The starting design is a 114-residue nanobody modelled against an HPr domain-containing protein from Spirochaetaceae. Residues are numbered sequentially along each chain, not by an antibody scheme.

Target sequence: MEKTSAIIHNEKGIHVRPSGLIFKAIMGYSGTIIVTKDGVDTEINDIISILTLGLGHNCQIEISVNGENEKEMIGILKGLFEKSYEFEEQ

Starting nanobody: QVQLQESGGGLVQAGGSLRLSCAASGSSISSDPVGWYRQAPGKQREFVAISDSRYSLEAGSVKGRFTISRDNAKNTVYLQMNSLEPEDTAVYYCNVIIGNRLYWGQGTQVTVSA

Here is the predicted structure of the unmutated complex.
């Protein structure tokens, strides 16, 4: 099991587009990924489980990964959650 | 109480088009994330498309063929499905996230014949 903390730097938070990138990164992963926000644990495994976290700018979370290649996966997730994003509006 | 009702499904030939509707009652959904999922027989429910009114995202398998849109006056979200293929055959469900809570509709059947 690997654990790390992350701070959401993106000004608009983890909306649909960053959530899509995180979902793509975890798609097909056989292990368990848990995000803890305000003492509440949520397993993330789909774009809707990521969106329901409601992660805004400066939100602090804990990421837990338990499974195959968990050290690599947790590093990818920390990077994706903390990244500042630029997307074109539709 | 929030309720979602899908409509617009049916039988269509490959290459055809359908527009699905997801009408919400009990709450406005004008700015909330609304998505579409589908489930084919014997398969797990899979992501199709989602929009939060500023941004949208489609699954790779439907990108360029399906478009999500909104009519806030009718409190309704649409899924325009073009260039339909037999593998798009499924029950289509809409969902909305309001205040970190997830609500699902009952689904509408789409059948694409060869």
């Amino acid at each position: 099991m690997e654990k790390t903390s992350a701070i959401i730097h993106n000004e608009k938070g983890i909306h649909v587009r960053p959530s899509g990138l995180i979902f793509k990164a975890i798609m097909g992963y056989s292990g368990t990924i848990i995000v803890t926000k305000d003492g509440v644990d949520t397993e993330i495994n789909d774009i809707i489980s990521i969106l329901t976290l409601g992660l805004g700018h400066n939100c602090q979370i804990e990421i837990s990964v338990n499974g195959e290649n968990e050290k690599e996966m947790i590093g990818i997730l920390k990077g994706l959650f903390e990244k500042s994003y630029e997307f074109e509006e539709q | 109480q929030v309720q979602l009702q899908e409509s617009g499904g049916g039988l269509v030939q490959a290459g055809g088009s359908l527009r699905l509707s997801c009408a919400a009652s009990g709450s406005s959904i004008s700015s909330d994330p609304v998505g579409w999922y589908r489930q084919a027989p014997g398969k797990q429910r899979e992501f199709v498309a989602i929009s939060d009114s500023r941004y949208s995202l489609e699954a790779g398998s439907v990108k360029g063929r399906f478009t999500i849109s909104r009519d806030n006056a009718k409190n309704t979200v649409y899924l325009q499905m073009n260039s339909l293929e037999p593998e798009d055959t499924a029950v289509y469900y809409c969902n909305v996230i309001i205040g970190n809570r997830l609500y699902w509709g009952q689904g509408t059947q789409v059948t694409v014949s060869a």

The nanobody's framework residues Tyr37, Phe47 and Trp104 and its CDR3 residues Ile97, Asn100 and Leu102 cover a largely nonpolar target patch: Phe23, Ile47, Ile48, Leu51 and Thr52. Tyr37 also hydrogen-bonds to target Asp46. CDR2 lies against the target's Lys12, His15, Val16, Arg17 and C-terminal tail.

All structures and outcomes here are computed, and none has been checked by experiment. Each trial mutates the reference, meaning the best design so far.

Problem: Is I50P predicted to harm or help the complex?

Solution: It is predicted to be very harmful. Ile50 in CDR2 only grazes target Val16, Ile47 and Leu51, yet the proline variant has no reliable pose. Proline restricts the backbone and lacks an amide hydrogen, so it may distort the nanobody itself.

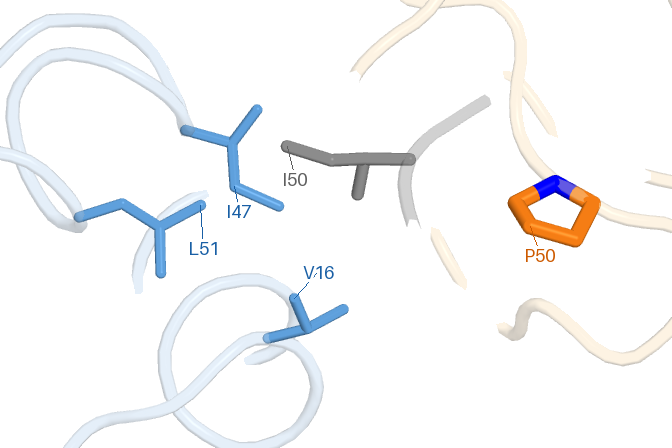
I50P overlaid on the reference pose near target Val16, Ile47 and Leu51, with the old side chain gray, the new one orange and target residues blue. The close-ups each come from a single predicted structure, whose polar contacts are dashed; the text follows the consensus of the predictions, so the two can differ.

Problem: Rate Y55D + N100K + L102F as positive, negative or null for predicted affinity.

Solution: Strongly negative, most likely. In the reference, CDR2's Tyr55 hydrogen-bonds to target Lys12 and rests against His15, Arg17, Phe87 and Glu89, while CDR3's Asn100 and Leu102 touch target Thr52 and Ile48, respectively. The variant cannot be placed with confidence, and no single mutation can be blamed.

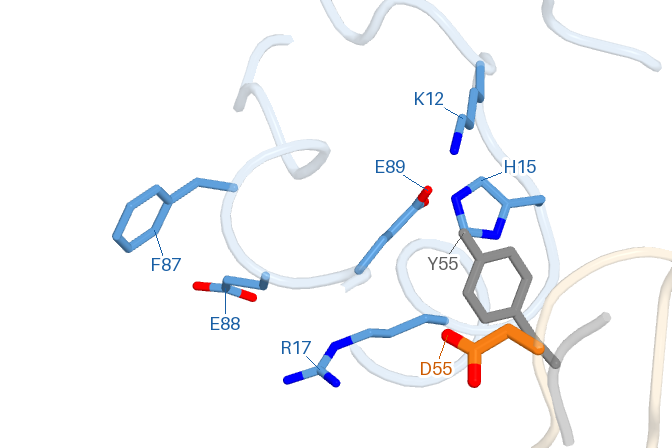
Y55D with target Lys12, His15, Arg17, Phe87 and Glu89.

Problem: Suppose the budget covers only variants predicted to bind better. Does Y55W qualify?

Solution: It doesn't; predicted binding drops sharply. Tryptophan keeps an aromatic ring, but no dependable pose emerges. Its larger ring may not fit where Tyr55 lies, between the target's His15, Arg17 and tail.

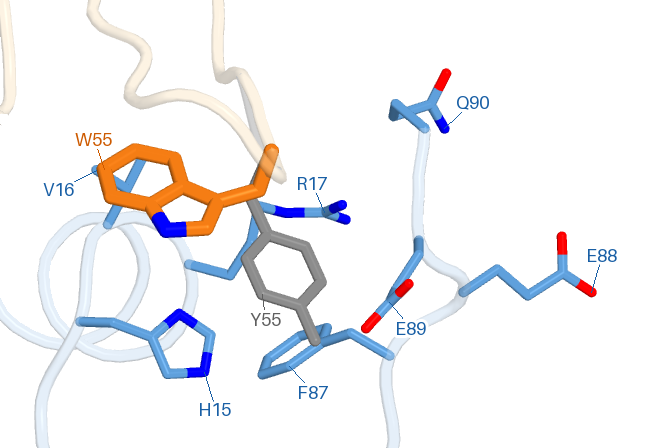
Y55W overlaid on the reference pose near target His15, Arg17, Phe87 and Glu89.

Problem: Characterise the predicted binding outcome of Y55T.

Solution: Predicted binding is essentially unchanged, and the reference stays. Threonine gives up the hydrogen bond to target Lys12 and the ring's packing, touching just Val16 and Arg17. Tyrosine's extensive contacts apparently bring little net benefit.

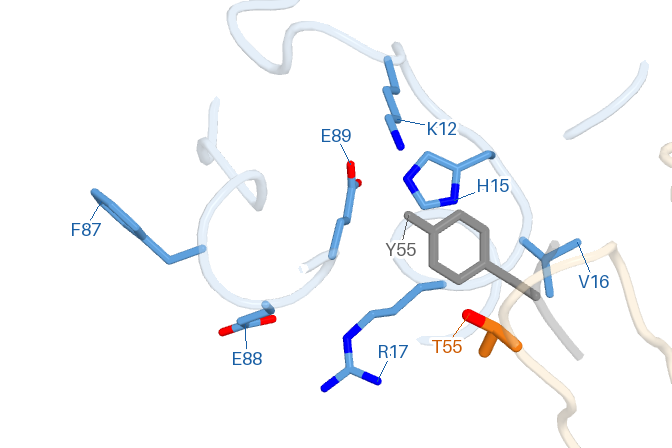
Y55T with target Lys12, His15, Val16, Arg17 and Phe87.

Problem: Is S51D + Y55F + L102K expected to harm or help the complex?

Solution: It is expected to do severe harm, and the pose becomes uncertain. CDR2's Ser51 has no stable target contact to lose, Phe55 lacks tyrosine's hydrogen-bonding hydroxyl, and Lys102 puts a charge where leucine meets target Ile48. Any of these could contribute.

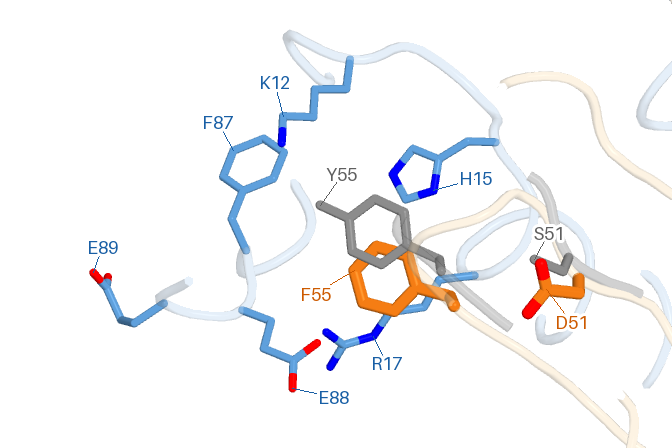
Y55F and S51D with target Lys12, His15, Arg17 and Phe87.

Problem: Is Y55G positive, negative or null for predicted affinity?

Solution: Positive, most likely, and this variant becomes the reference. Glycine merely brushes target Val16 and Arg17, but its neighbours gain: nanobody Asp52 hydrogen-bonds to the backbone of Val16, and Arg54 packs against His15. Removing the side chain plausibly lets CDR2 settle more favorably, which fits threonine being tolerated and tryptophan not.

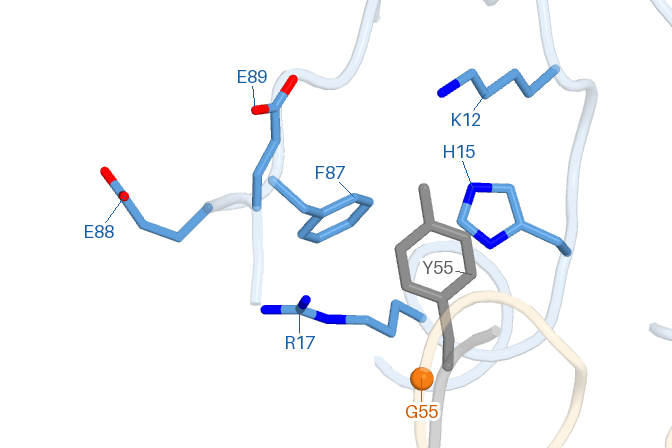
Y55G with target Lys12, His15, Arg17 and Phe87.

Problem: Does P33L + I50P + I97V earn a place in a budget reserved for predicted gains?

Solution: It doesn't; predicted binding falls steeply, with no trustworthy pose. In the reference, CDR1's Pro33 touches target Leu51, Ile50 touches Val16 and Leu51, and Ile97 touches Ile48, Leu51 and Thr52. I50P is damaging alone in the starting design and may be enough here, so the other mutations cannot be judged.

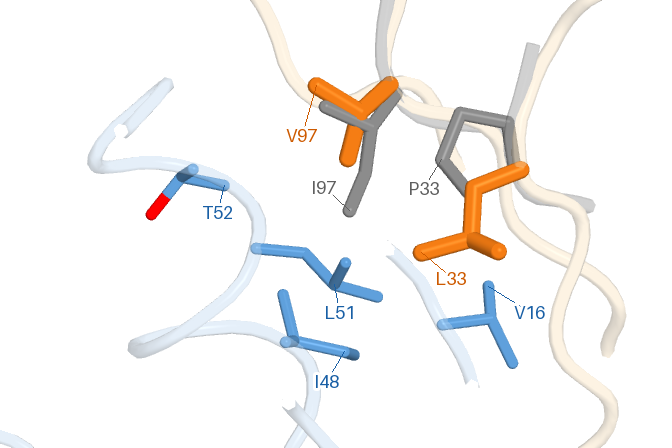
I97V and P33L overlaid on the reference pose near target Val16, Ile48, Leu51 and Thr52.

Problem: Characterise the predicted effect of I97L on binding.

Solution: Predicted binding is greatly impaired. Leucine still meets target Leu51 and Thr52 but loses Ile48. Nanobody Trp104 also loses Ile48, and Tyr37 loses its hydrogen bond and packing with Asp46. The two isomers are similarly hydrophobic, so isoleucine's branching near the backbone probably helps seat this whole face.

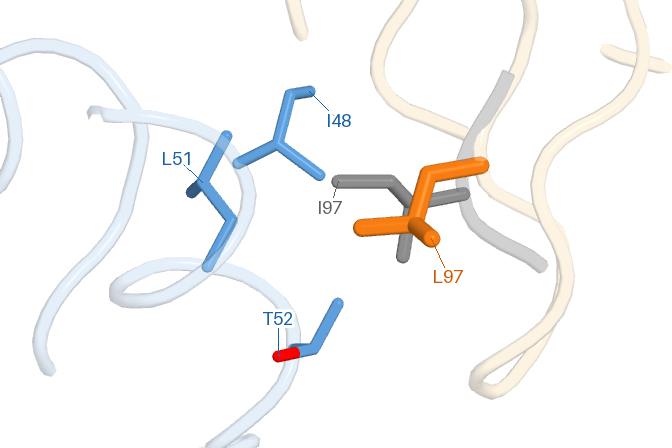
I97L with target Ile48, Leu51 and Thr52.

Problem: Is D52S harmful or helpful to the modelled complex?

Solution: Very harmful, by prediction. Asp52 packs against target Val16 and hydrogen-bonds to its backbone, whereas the serine variant finds no convincing pose. A carboxylate is a good acceptor for a backbone amide, and serine's short, neutral side chain may be a poor substitute.

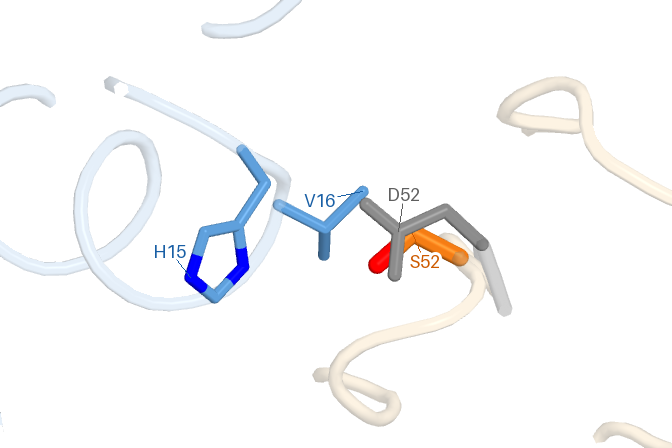
D52S overlaid on the reference pose near target His15 and Val16.

Problem: Rate I50L + D52E + N100I as positive, negative or null for expected affinity.

Solution: Strongly negative, most likely, and the pose is unresolved. The mutations reshape the contact with target Val16 and Leu51, lengthen the side chain bonded to Val16's backbone, and remove a polar group beside Thr52. Their separate effects are unknown.

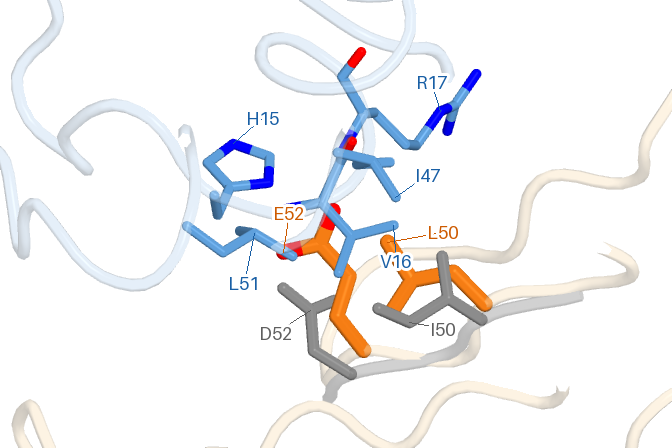
I50L and D52E overlaid on the reference pose near target Val16, Ile47 and Leu51.

Problem: With funds only for predicted improvements, does R54D qualify?

Solution: It qualifies; predicted binding goes up, and R54D joins Y55G in the reference. Arg54 holds a positive charge close to target Lys12. Aspartate instead forms salt bridges with Lys12 and Arg17, hydrogen-bonds to His15 and makes a backbone hydrogen bond with Arg17. Nearby, nanobody Ser56 gains a backbone hydrogen bond with target Gln90, and Leu57 packs against Arg17. Turning repulsion into attraction is the likely cause.

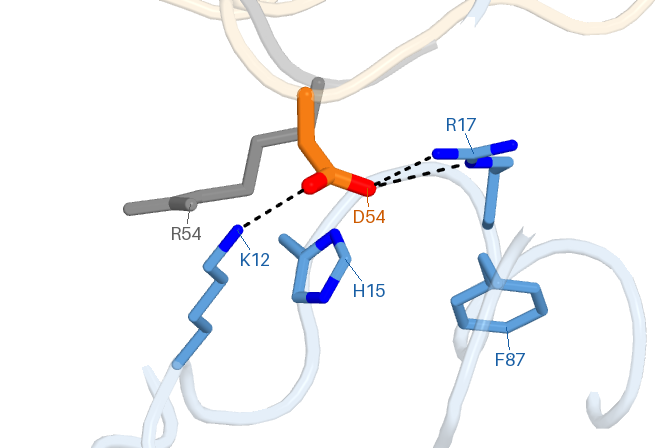
R54D with target Lys12, His15, Arg17 and Phe87.

Problem: Characterise the computed binding outcome of L57R.

Solution: Computed binding is severely impaired. Leu57 in CDR2 lies against target Val16 and Arg17, and its replacement leaves no credible pose. Arginine probably suits this spot poorly because it trades nonpolar packing for a positive charge beside Arg17.

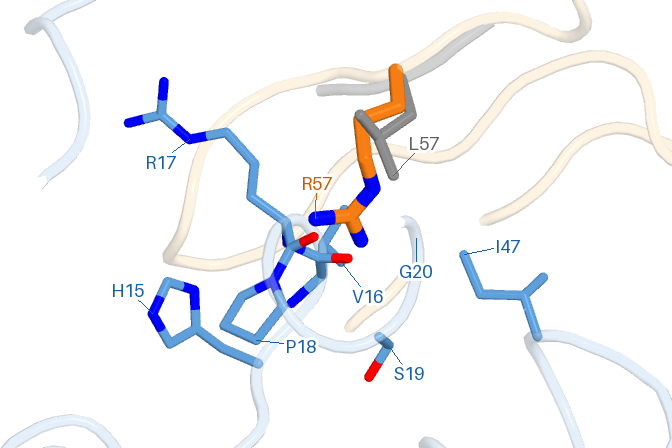
L57R overlaid on the reference pose near target Val16, Arg17 and Gly20.

Problem: Is D32S + V34A + L57I predicted to harm or help the complex?

Solution: It is predicted to help, and all three mutations enter the reference. Ile57 keeps leucine's contacts with target Val16 and Arg17 and adds Gly20. Nanobody Pro33 gains packing with Leu51, and Phe47 with Phe23. CDR1 positions 32 and 34 have no lasting target contact before or after, but could act indirectly, so the credit belongs to the set.

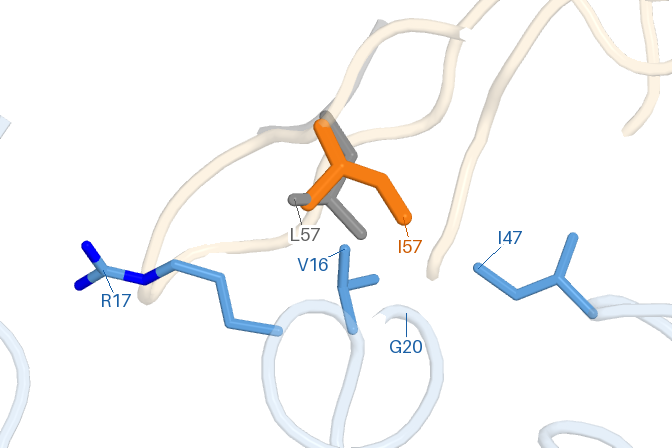
L57I with target Val16, Arg17, Gly20 and Ile47.

Problem: Rate L102F as positive, negative or null for predicted affinity.

Solution: Strongly negative, most likely. Phenylalanine touches target Ile48 just as leucine does, so the contacts do not explain the loss. The result does suggest that L102F could have contributed to the drop with Y55D + N100K + L102F.

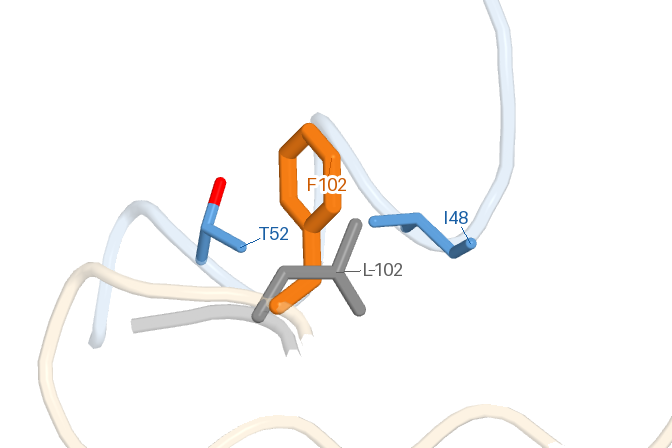
L102F with target Ile48 and Thr52.

Problem: Does D54Q make the cut if only predicted gains are funded?

Solution: It doesn't; predicted binding goes down. Glutamine hydrogen-bonds to target Lys12 and packs against Lys12 and His15, but the salt bridges and the hydrogen bonds to His15 and Arg17 disappear. New packing between nanobody Ile50 and target Leu51 does not compensate. Since aspartate outperforms both arginine and glutamine, negative charge seems to matter beyond simply removing repulsion.

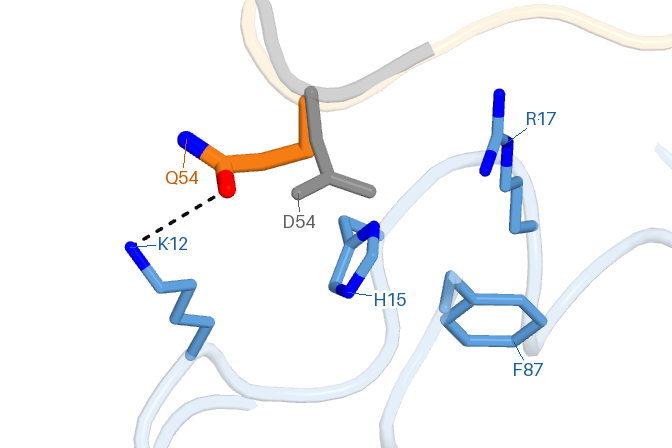
D54Q with target Lys12, His15, Arg17 and Phe87.

Problem: Characterise the predicted binding outcome of D52E + S56L + I57M.

Solution: Predicted binding is heavily impaired. Glu52 preserves the hydrogen bond to target Val16's backbone, but Leu56 loses serine's hydrogen bonds to Gln90 and only skims Val16. Met57 leaves Val16 and Arg17, keeps Gly20 and reaches Phe23 and Lys24. Nanobody Asp54 also loses its salt bridge to Arg17 and its packing with His15. Together, the longer side chains may displace CDR2.

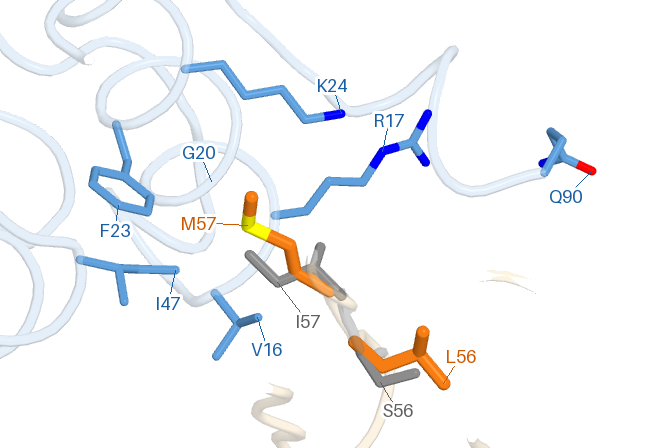
I57M and S56L with target Val16, Arg17, Gly20, Phe23, Lys24 and Gln90.

The best design overall carries D32S + V34A + R54D + Y55G + L57I. It is predicted to bind far better than the start, and its interface is modelled with confidence.

Final nanobody: QVQLQESGGGLVQAGGSLRLSCAASGSSISSSPAGWYRQAPGKQREFVAISDSDGSIEAGSVKGRFTISRDNAKNTVYLQMNSLEPEDTAVYYCNVIIGNRLYWGQGTQVTVSA

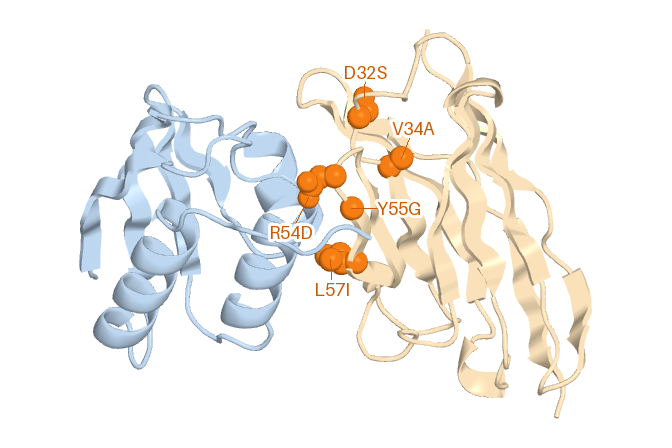
The final complex, with the target pale blue, the nanobody pale orange and side chains that differ from the start as orange spheres.

Against this target, the predictions favor a compact, acidic CDR2. Nanobody Asp54 complements the target's Lys12, His15 and Arg17, Asp52 bonds to Val16's backbone, and Ser56 bonds to Gln90. Position 55 does best with no side chain, while a branched nonpolar residue at 57 covers target Val16 and Arg17.

On the nonpolar patch, the predictions favor keeping the existing fit: nanobody Ile97 against Ile48, Leu51 and Thr52, Leu102 against Ile48, and Tyr37 bonded to Asp46. Pro33, Phe47, Ile50 and Asn100 complete that surface. They disfavor positive charge at binder positions 54 and 57, proline at 50, serine at 52 and tryptophan at 55, and they warn that even mild-looking swaps such as I97L and L102F can be costly.